Design review of a minibinder against a DUF4279 domain-containing protein

The starting design was a 77-residue, three-helix minibinder that lay across the strands and neighbouring loops of its target, a DUF4279 domain-containing protein from Cystobacterineae. All structures and binding effects described here came from computation, not from measurement.

Target sequence: MTHFLNIDLELRGTTGVRELVQALEPSMLVLRVTDTEASLEHREQPQSVEEGLHWLVQVVENLPAEARRHWDACEARTMDVGIQADSQPLATLFPVSRDAMAALLRIGAELLFTVYAPITDRPTRFDGKGA

Starting binder sequence: MSDEEELKEVYKENRLILYMFKQRLEETGSYEEGLEALLEYVEYIIEEYPKFKKEVLNYVPIAKEKAKQIYDIWKKQ

Backbone model:
């Protein structure tokens, strides 16, 4: 079955990235951080794309003013929605409402979907990467 | 593939760790079997990207925390 995985928050900026990540840490799990990039996810596991987007927007809108300034200064602010595809069912819907879209625009965030190809043989599906 | 590009692939692979847990949990109803699937995939990623073993292992505690959340929700159904 095609599954919503989670939403990763992907950040890129020239300054203030580490300070921003520090401010996000009470609500977010930090996956990686450098001086110019960061990847995070919400500490709670969302059950839908819509729910996850609203949670992340709320985290950003609740930032203290100094941290929000670092957020606004980022060059890229991306909500990366992860989806594991399957051959069945024919279609799976992941609604994103007008309210969620408006919320993303309020914080200057972009929406990205990472769709993983279907797994046809689960354990042996890991047969390798590379040439 | 540069080390930077390879590391980004590792972070994408890490997202599938929890999917493997969830799938095994749904198939078996067993939290322990779900954790086994989780750890099998962790081992797979480390075998494929040995340079970034630390980055994979750093995600494991996060994945286990989220696996418990998934299990708690699944039990209520």
């Amino acid at each position: 079955m095609t599954h919503f995985l989670n939403i990763d928050l992907e950040l890129r900026g020239t300054t203030g990235v580490r300070e921003l990540v520090q401010a996000l840490e009470p609500s977010m799990l930090v996956l990686r951080v450098t001086d110019t990039e960061a990847s995070l996810e919400h500490r709670e596991q969302p059950q839908s794309v819509e729910e996850g987007l609203h949670w992340l927007v709320q985290v950003v809108e609740n930032l203290p003013a100094e941290a929000r300034r670092h957020w606004d200064a980022c060059e890229a602010r991306t909500m990366d929605v992860g989806i594991q595809a399957d051959s069945q069912p024919l279609a799976t819907l992941f609604p994103v409402s007008r309210d969620a879209m408006a919320a993303l625009l309020r914080i200057g965030a972009e929406l990205l979907f990472t769709v993983y190809a279907p797994i046809t043989d689960r354990p042996t599906r890991f047969d390798g990467k590379g040439a | 593939m540069s080390d930077e590009e390879e590391l980004k692939e590792v972070y994408k692979e890490n997202r599938l760790i929890l999917y493997m847990f969830k799938q095994r949990l749904e198939e078996t109803g067993s939290y322990e079997e779900g954790l086994e699937a989780l750890l099998e995939y962790v081992e797979y990623i480390i075998e494929e990207y040995p340079k970034f073993k630390k980055e994979v292992l750093n995600y494991v505690p996060i994945a286990k925390e989220k696996a418990k959340q998934i299990y708690d929700i699944w039990k209520k159904q």

On binder helix 1, R15 formed salt bridges with target D8 and D80, Y11 rested on target R32, K12 and L16 met target Y116, and Y19 sat among target H3, L5, Q84 and I119. Helix 2 brought Y41 and Y44 against target F126. Helix 3 ran from target L29 and L31 to the loop ending near Q47, with binder K66 paired to target E41. Each step mutated the best design so far, called the parent.

The first step tried E26Q, and this variant was predicted to bind about as tightly as the parent. E26, on binder helix 1, had only grazed target H3, and the glutamine made no lasting contact. Removing the charge seemed to matter little at this edge of the interface, and the mutation was not kept.

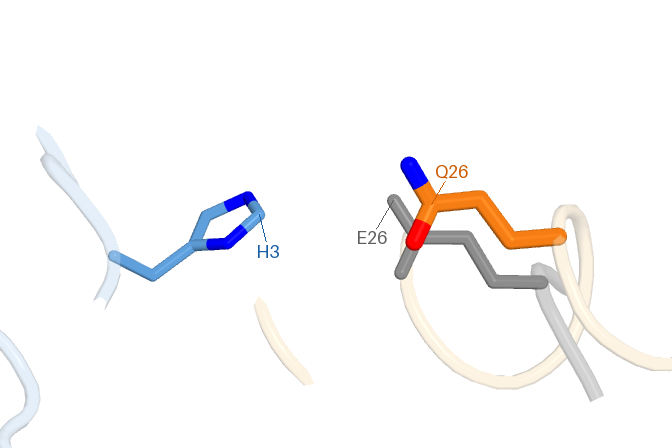
E26Q is shown near target H3, with the old side chain in gray, the new one in orange and target residues in blue. Only one of the repeated predictions is pictured each time, with dashes for its possible hydrogen bonds; the text counts only contacts that most of the models share.

The E4N variant was assessed next, and its modelled binding was on par with the parent's. Near the start of binder helix 1, E4 had sat close to the similarly charged target E37. Asparagine removed that pairing and only brushed target R32 and E37, while binder K8 and K66 gained packing on target R32 and E44, respectively. The repulsion had probably been mild, and the parent stayed.

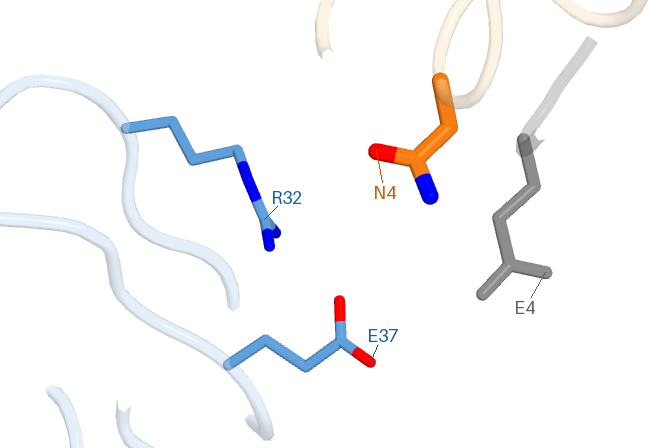
E4N is shown with target R32 and E37.

Carrying R15S, the binder was predicted to bind worse than the parent. From binder helix 1, arginine had reached the target strands, pairing with D8 and D80 and hydrogen bonding to the N6 side chain and the backbones of N6 and D80. Serine, short and uncharged, merely skimmed target L5 and Y116. The binder also shifted, and its K12 lost a backbone hydrogen bond to target Y116. This suggested that arginine helped hold the helix in place, and it was retained.

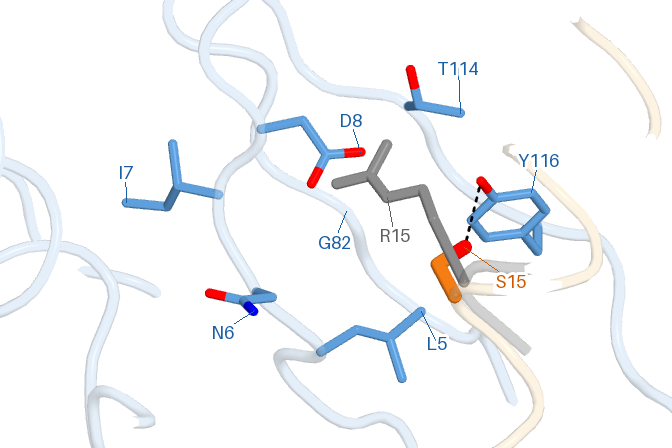
R15S is shown with target residues including L5, N6, D8 and Y116.

When E27K was applied, binding was expected to persist essentially unchanged. Neither glutamate nor lysine at this helix 1 position held a contact with the target, which probably explained why a full charge reversal was tolerated. It was not carried forward.

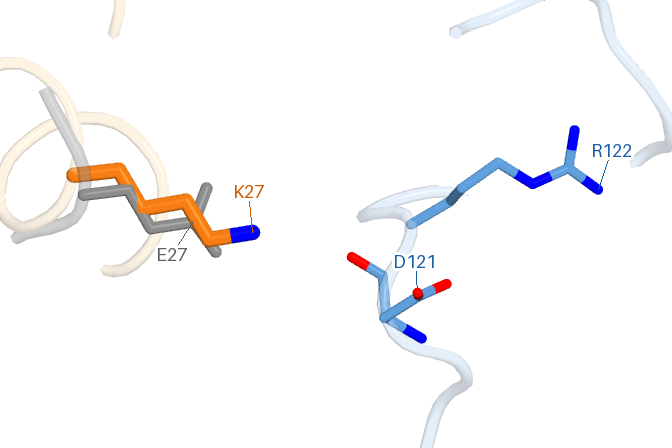
E27K is shown with target D121 and R122.

Predicted binding with R15N worsened. Asparagine made hydrogen bonds to target D8 and Y116, but gave up the salt bridges to target D8 and D80 and the bonds to the target backbone. A small polar group apparently could not replace the reach and positive charge of arginine at this acidic site, so the parent stood.

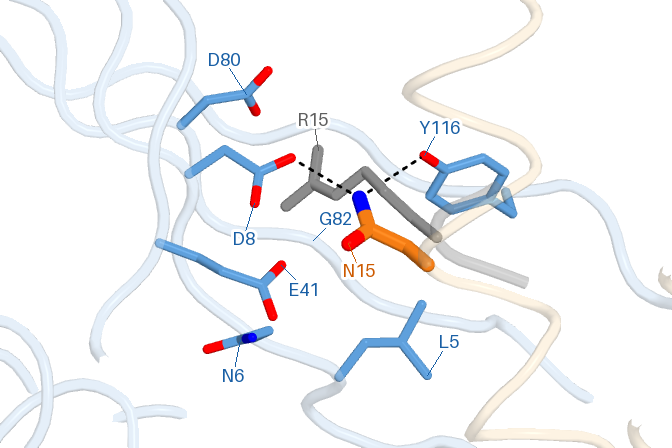
R15N is shown with target residues including N6, D8, D80 and Y116.

The binder with L18M was expected to bind about as avidly as the parent. L18, on binder helix 1, had lightly touched target Q45, and the more flexible methionine found no stable partner. Nearby, binder R15 gained packing on target L5, N6 and G82 but lost its bond to the N6 backbone, and binder K22 left target H3. These exchanges brought no net benefit, and leucine stayed.

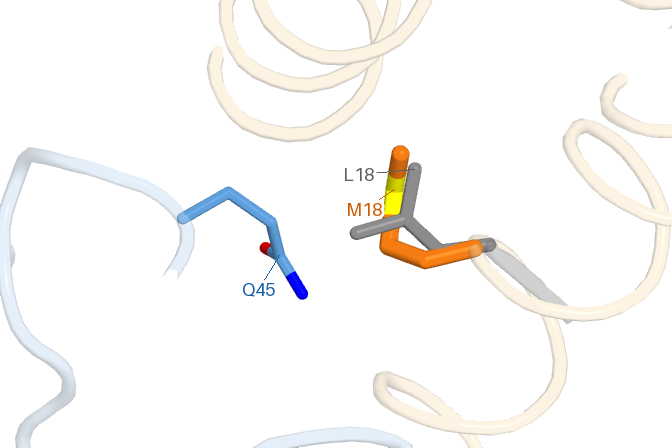
L18M is shown with target Q45.

The E48R variant was predicted to bind more tightly than the parent. The contacts did not explain this, since neither residue at this helix 2 position engaged the target steadily. Replacing an acid with a base might have improved longer-range electrostatics, but that remained conjecture. E48R was carried forward into the new parent.

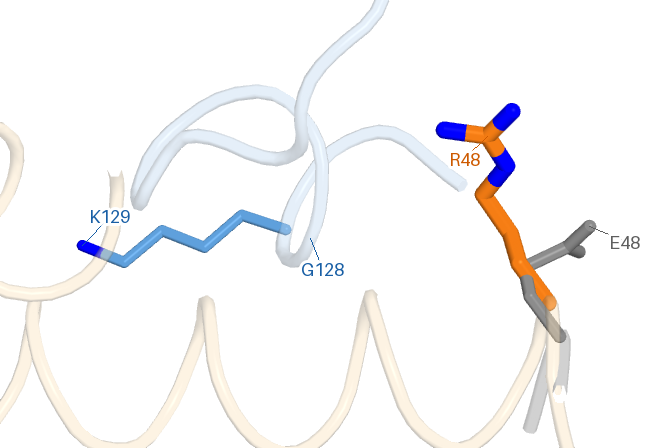
E48R is shown with target G128 and K129.

Y19F was assessed on that background, and its computed binding matched the parent's. Phenylalanine on binder helix 1 nestled against target H3, L5, Q84 and I119 just as tyrosine had, and binder E40 picked up a contact with target F126. The aromatic ring therefore seemed to supply the packing, with little help from the hydroxyl. Tyrosine was left in place.

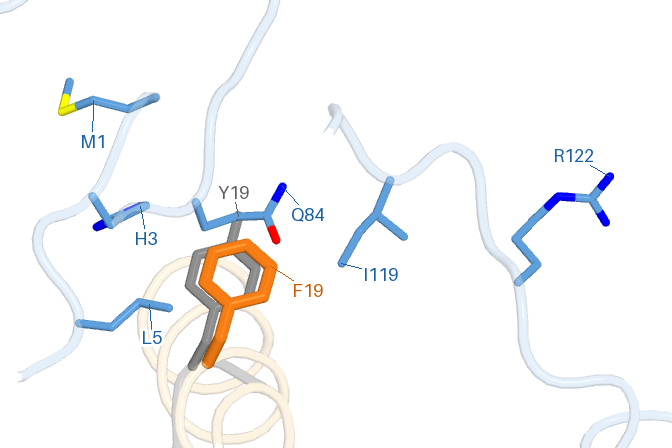
Y19F is shown with target residues including H3, L5, Q84 and I119.

Carrying R15Q/Y41N, the binder was modelled as binding worse than the parent. Glutamine at binder position 15 lay against target L5 and lost the polar network with target N6, D8 and D80. On helix 2, Y41 had no persistent contact in this parent, whereas asparagine hydrogen bonded to target R122. The binder moved, forming new contacts such as a salt bridge from its E13 to target R122, but its K12 and L16 left target Y116 and its Y19 left target I119. Losing arginine was the likely cause given the earlier substitutions, although this step did not separate the mutations. Both were dropped.

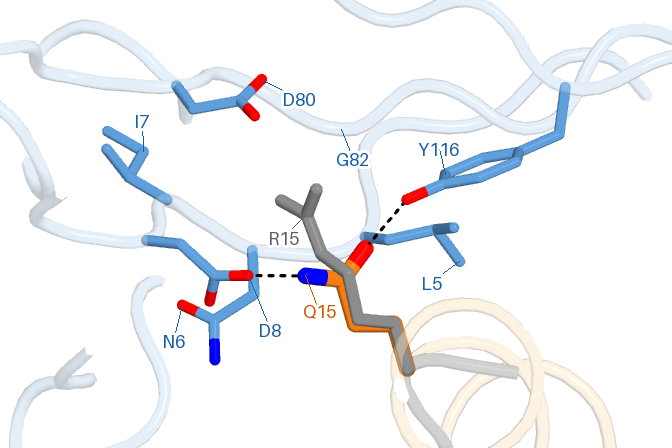
R15Q is shown with target residues including L5, N6, D8 and D80.

When K12H was applied, the hold on the target was predicted to strengthen. K12, on binder helix 1, had leaned on target Y116 and hydrogen bonded to it through the backbone. Histidine kept the packing and made the hydrogen bond with its side chain, while binder R15 gained its own bond to target Y116. A compact ring that can both pack and hydrogen bond plausibly suited the tyrosine better than a flexible lysine did. K12H joined E48R in the parent.

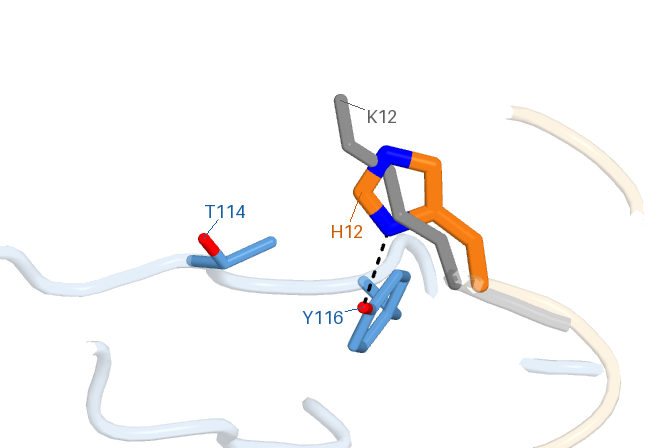
K12H is shown with target T114 and Y116.

Computed binding with Y41K held. In this parent, Y41 on binder helix 2 rested against target R122, and lysine gave up that contact without finding another. The packing appeared dispensable, but lysine offered no advantage and was not kept.

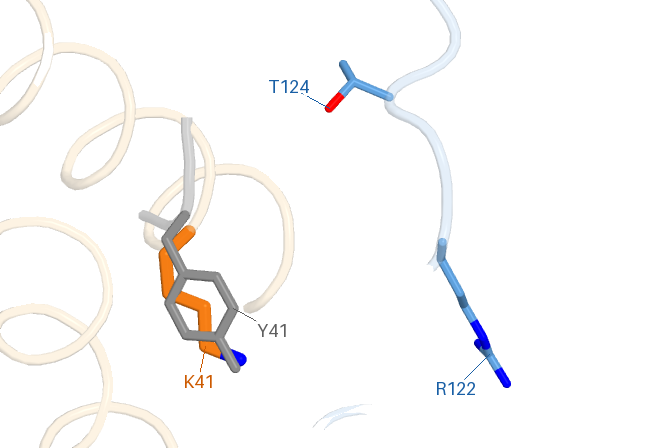
Y41K is shown with target R122 and T124.

The binder with E40R was expected to bind with much the same avidity as the parent. E40, on binder helix 2, had no regular partner, while arginine formed a salt bridge with target D127. An ion pair near the end of the target chain may barely repay the cost of shedding water and ordering flexible side chains. The parent was unchanged.

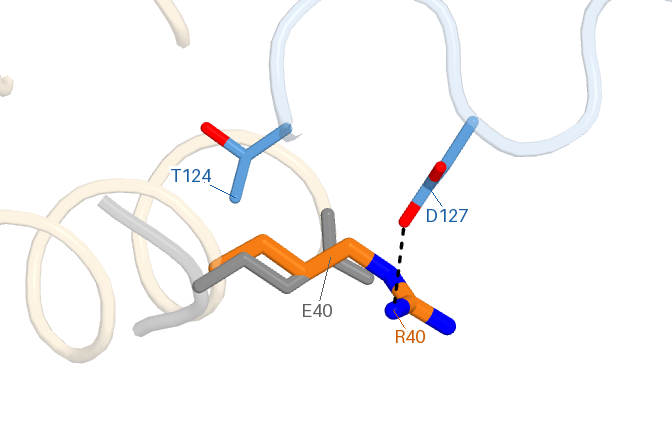
E40R is shown with target T124 and D127.

The Y41L variant was predicted to bind less tightly than the parent. Leucine scarcely reached target R122, where tyrosine had packed. That loss alone could not explain the result, because lysine had lost the same contact without penalty. A branched, wholly nonpolar side chain may have suited this part of helix 2 poorly, and tyrosine stayed.

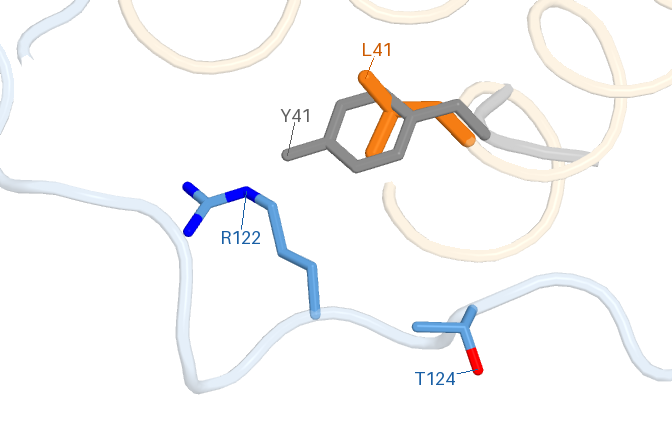
Y41L is shown with target R122 and T124.

Y11L/N14R was assessed next, and its modelled binding was far stronger than the parent's. Both positions lay on binder helix 1. Leucine kept the packing that tyrosine had made on target R32 and added target L31, a natural partner for an aliphatic side chain. Binder N14 had made no sustained contact, but arginine bridged to target D8 and E41 and also lay against target L31.

Elsewhere, binder L7 met target R32 and binder R15 gained a hydrogen bond to target N6. Against that, binder Y59 left target L31, binder K66 lost packing on target R43 and a bond to Q45, and binder E4 again approached target E37. Added positive charge at the acidic patch and closer nonpolar packing beside it could both have contributed, and neither mutation was tested alone. The pair entered the parent.

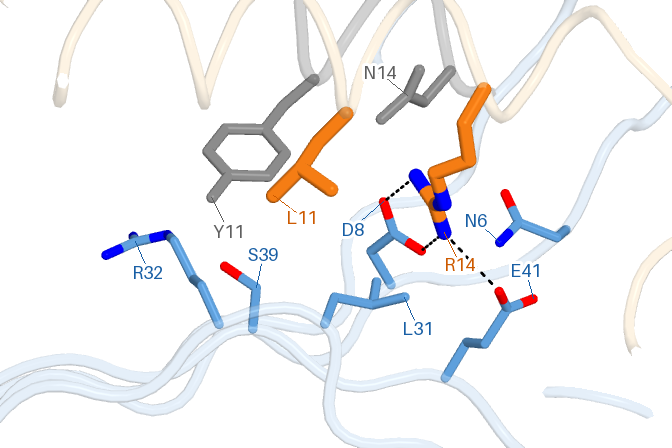
Y11L/N14R is shown with target residues including D8, L31, R32 and E41.

Carrying Q23Y, the binder was predicted to bind like its new parent. Q23, on binder helix 1, had only skirted target M1 and H3. Tyrosine settled against target R122, but binder Y44 lost its packing on that same residue. One aromatic contact seemed simply to have replaced another, and the mutation was set aside.

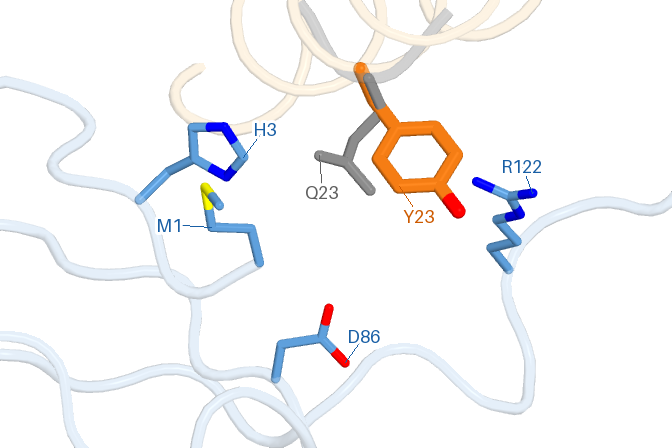
Q23Y is shown with target M1, H3, D86 and R122.

When Y44H/K66E was applied, binding was predicted to weaken sharply. On binder helix 2, histidine lost the contact that Y44 had made with target R122. On helix 3, K66 had formed a salt bridge with target E41, bonded to the backbone of target H42 and lain against target Q45. Glutamate instead touched target L29 and put a negative charge beside target E41. Some contacts appeared, including binder Y59 with target L31, but binder R14 lost its bridge to target D8, and binder L7 and L11 left target R32 and L31, respectively. Charge repulsion was a plausible cause, though the share due to Y44H could not be separated. Neither mutation was kept.

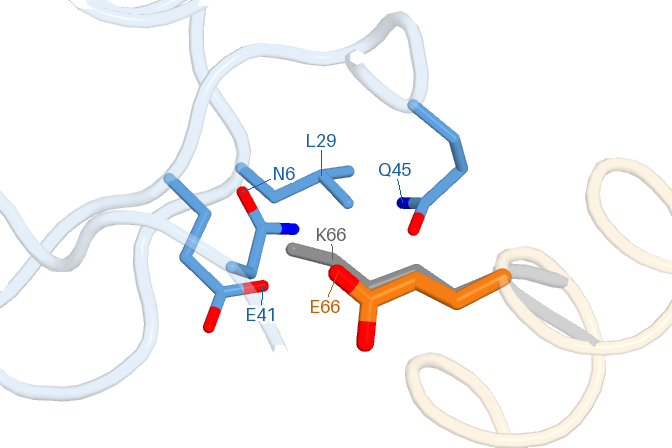
K66E is shown with target N6, L29, E41 and Q45, with the old binder laid onto the new pose.

The best design overall carried Y11L/K12H/N14R/E48R. It was predicted to bind far better than the starting design, and its interface was modelled with confidence.

Final binder sequence: MSDEEELKEVLHERRLILYMFKQRLEETGSYEEGLEALLEYVEYIIERYPKFKKEVLNYVPIAKEKAKQIYDIWKKQ

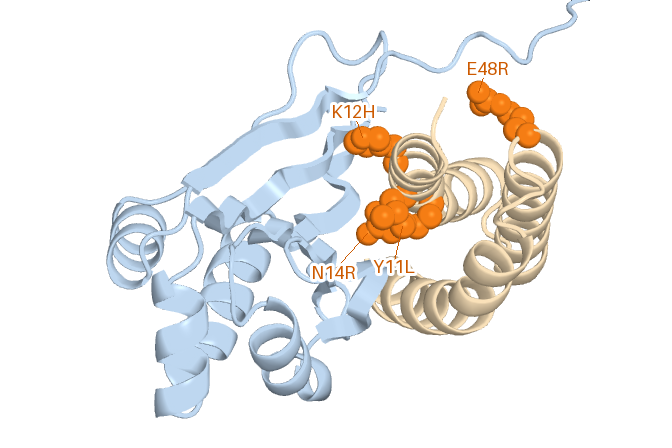
The whole final complex is shown with the target in pale blue, the binder in pale orange and the side chains that differ from the start as orange spheres.

Taken together, the predictions favored long, positively charged side chains facing the acidic strand residues D8, E41 and D80 of the target. Binder R15 had the clearest support, with R14 and K66 implicated through paired mutations. Around that centre, they favored histidine at binder position 12 against target Y116, and leucine at 11, together with R14, against target L31 and R32. Either tyrosine or phenylalanine served at binder position 19, and arginine was preferred at 48 without an evident contact. The changes tried at binder positions 4, 18, 23, 26, 27 and 40 made little difference, even when they added a contact. The predictions argued against shorter, neutral residues at binder position 15, leucine at 41, and an acid at 66 beside target E41, at least in combination with Y44H.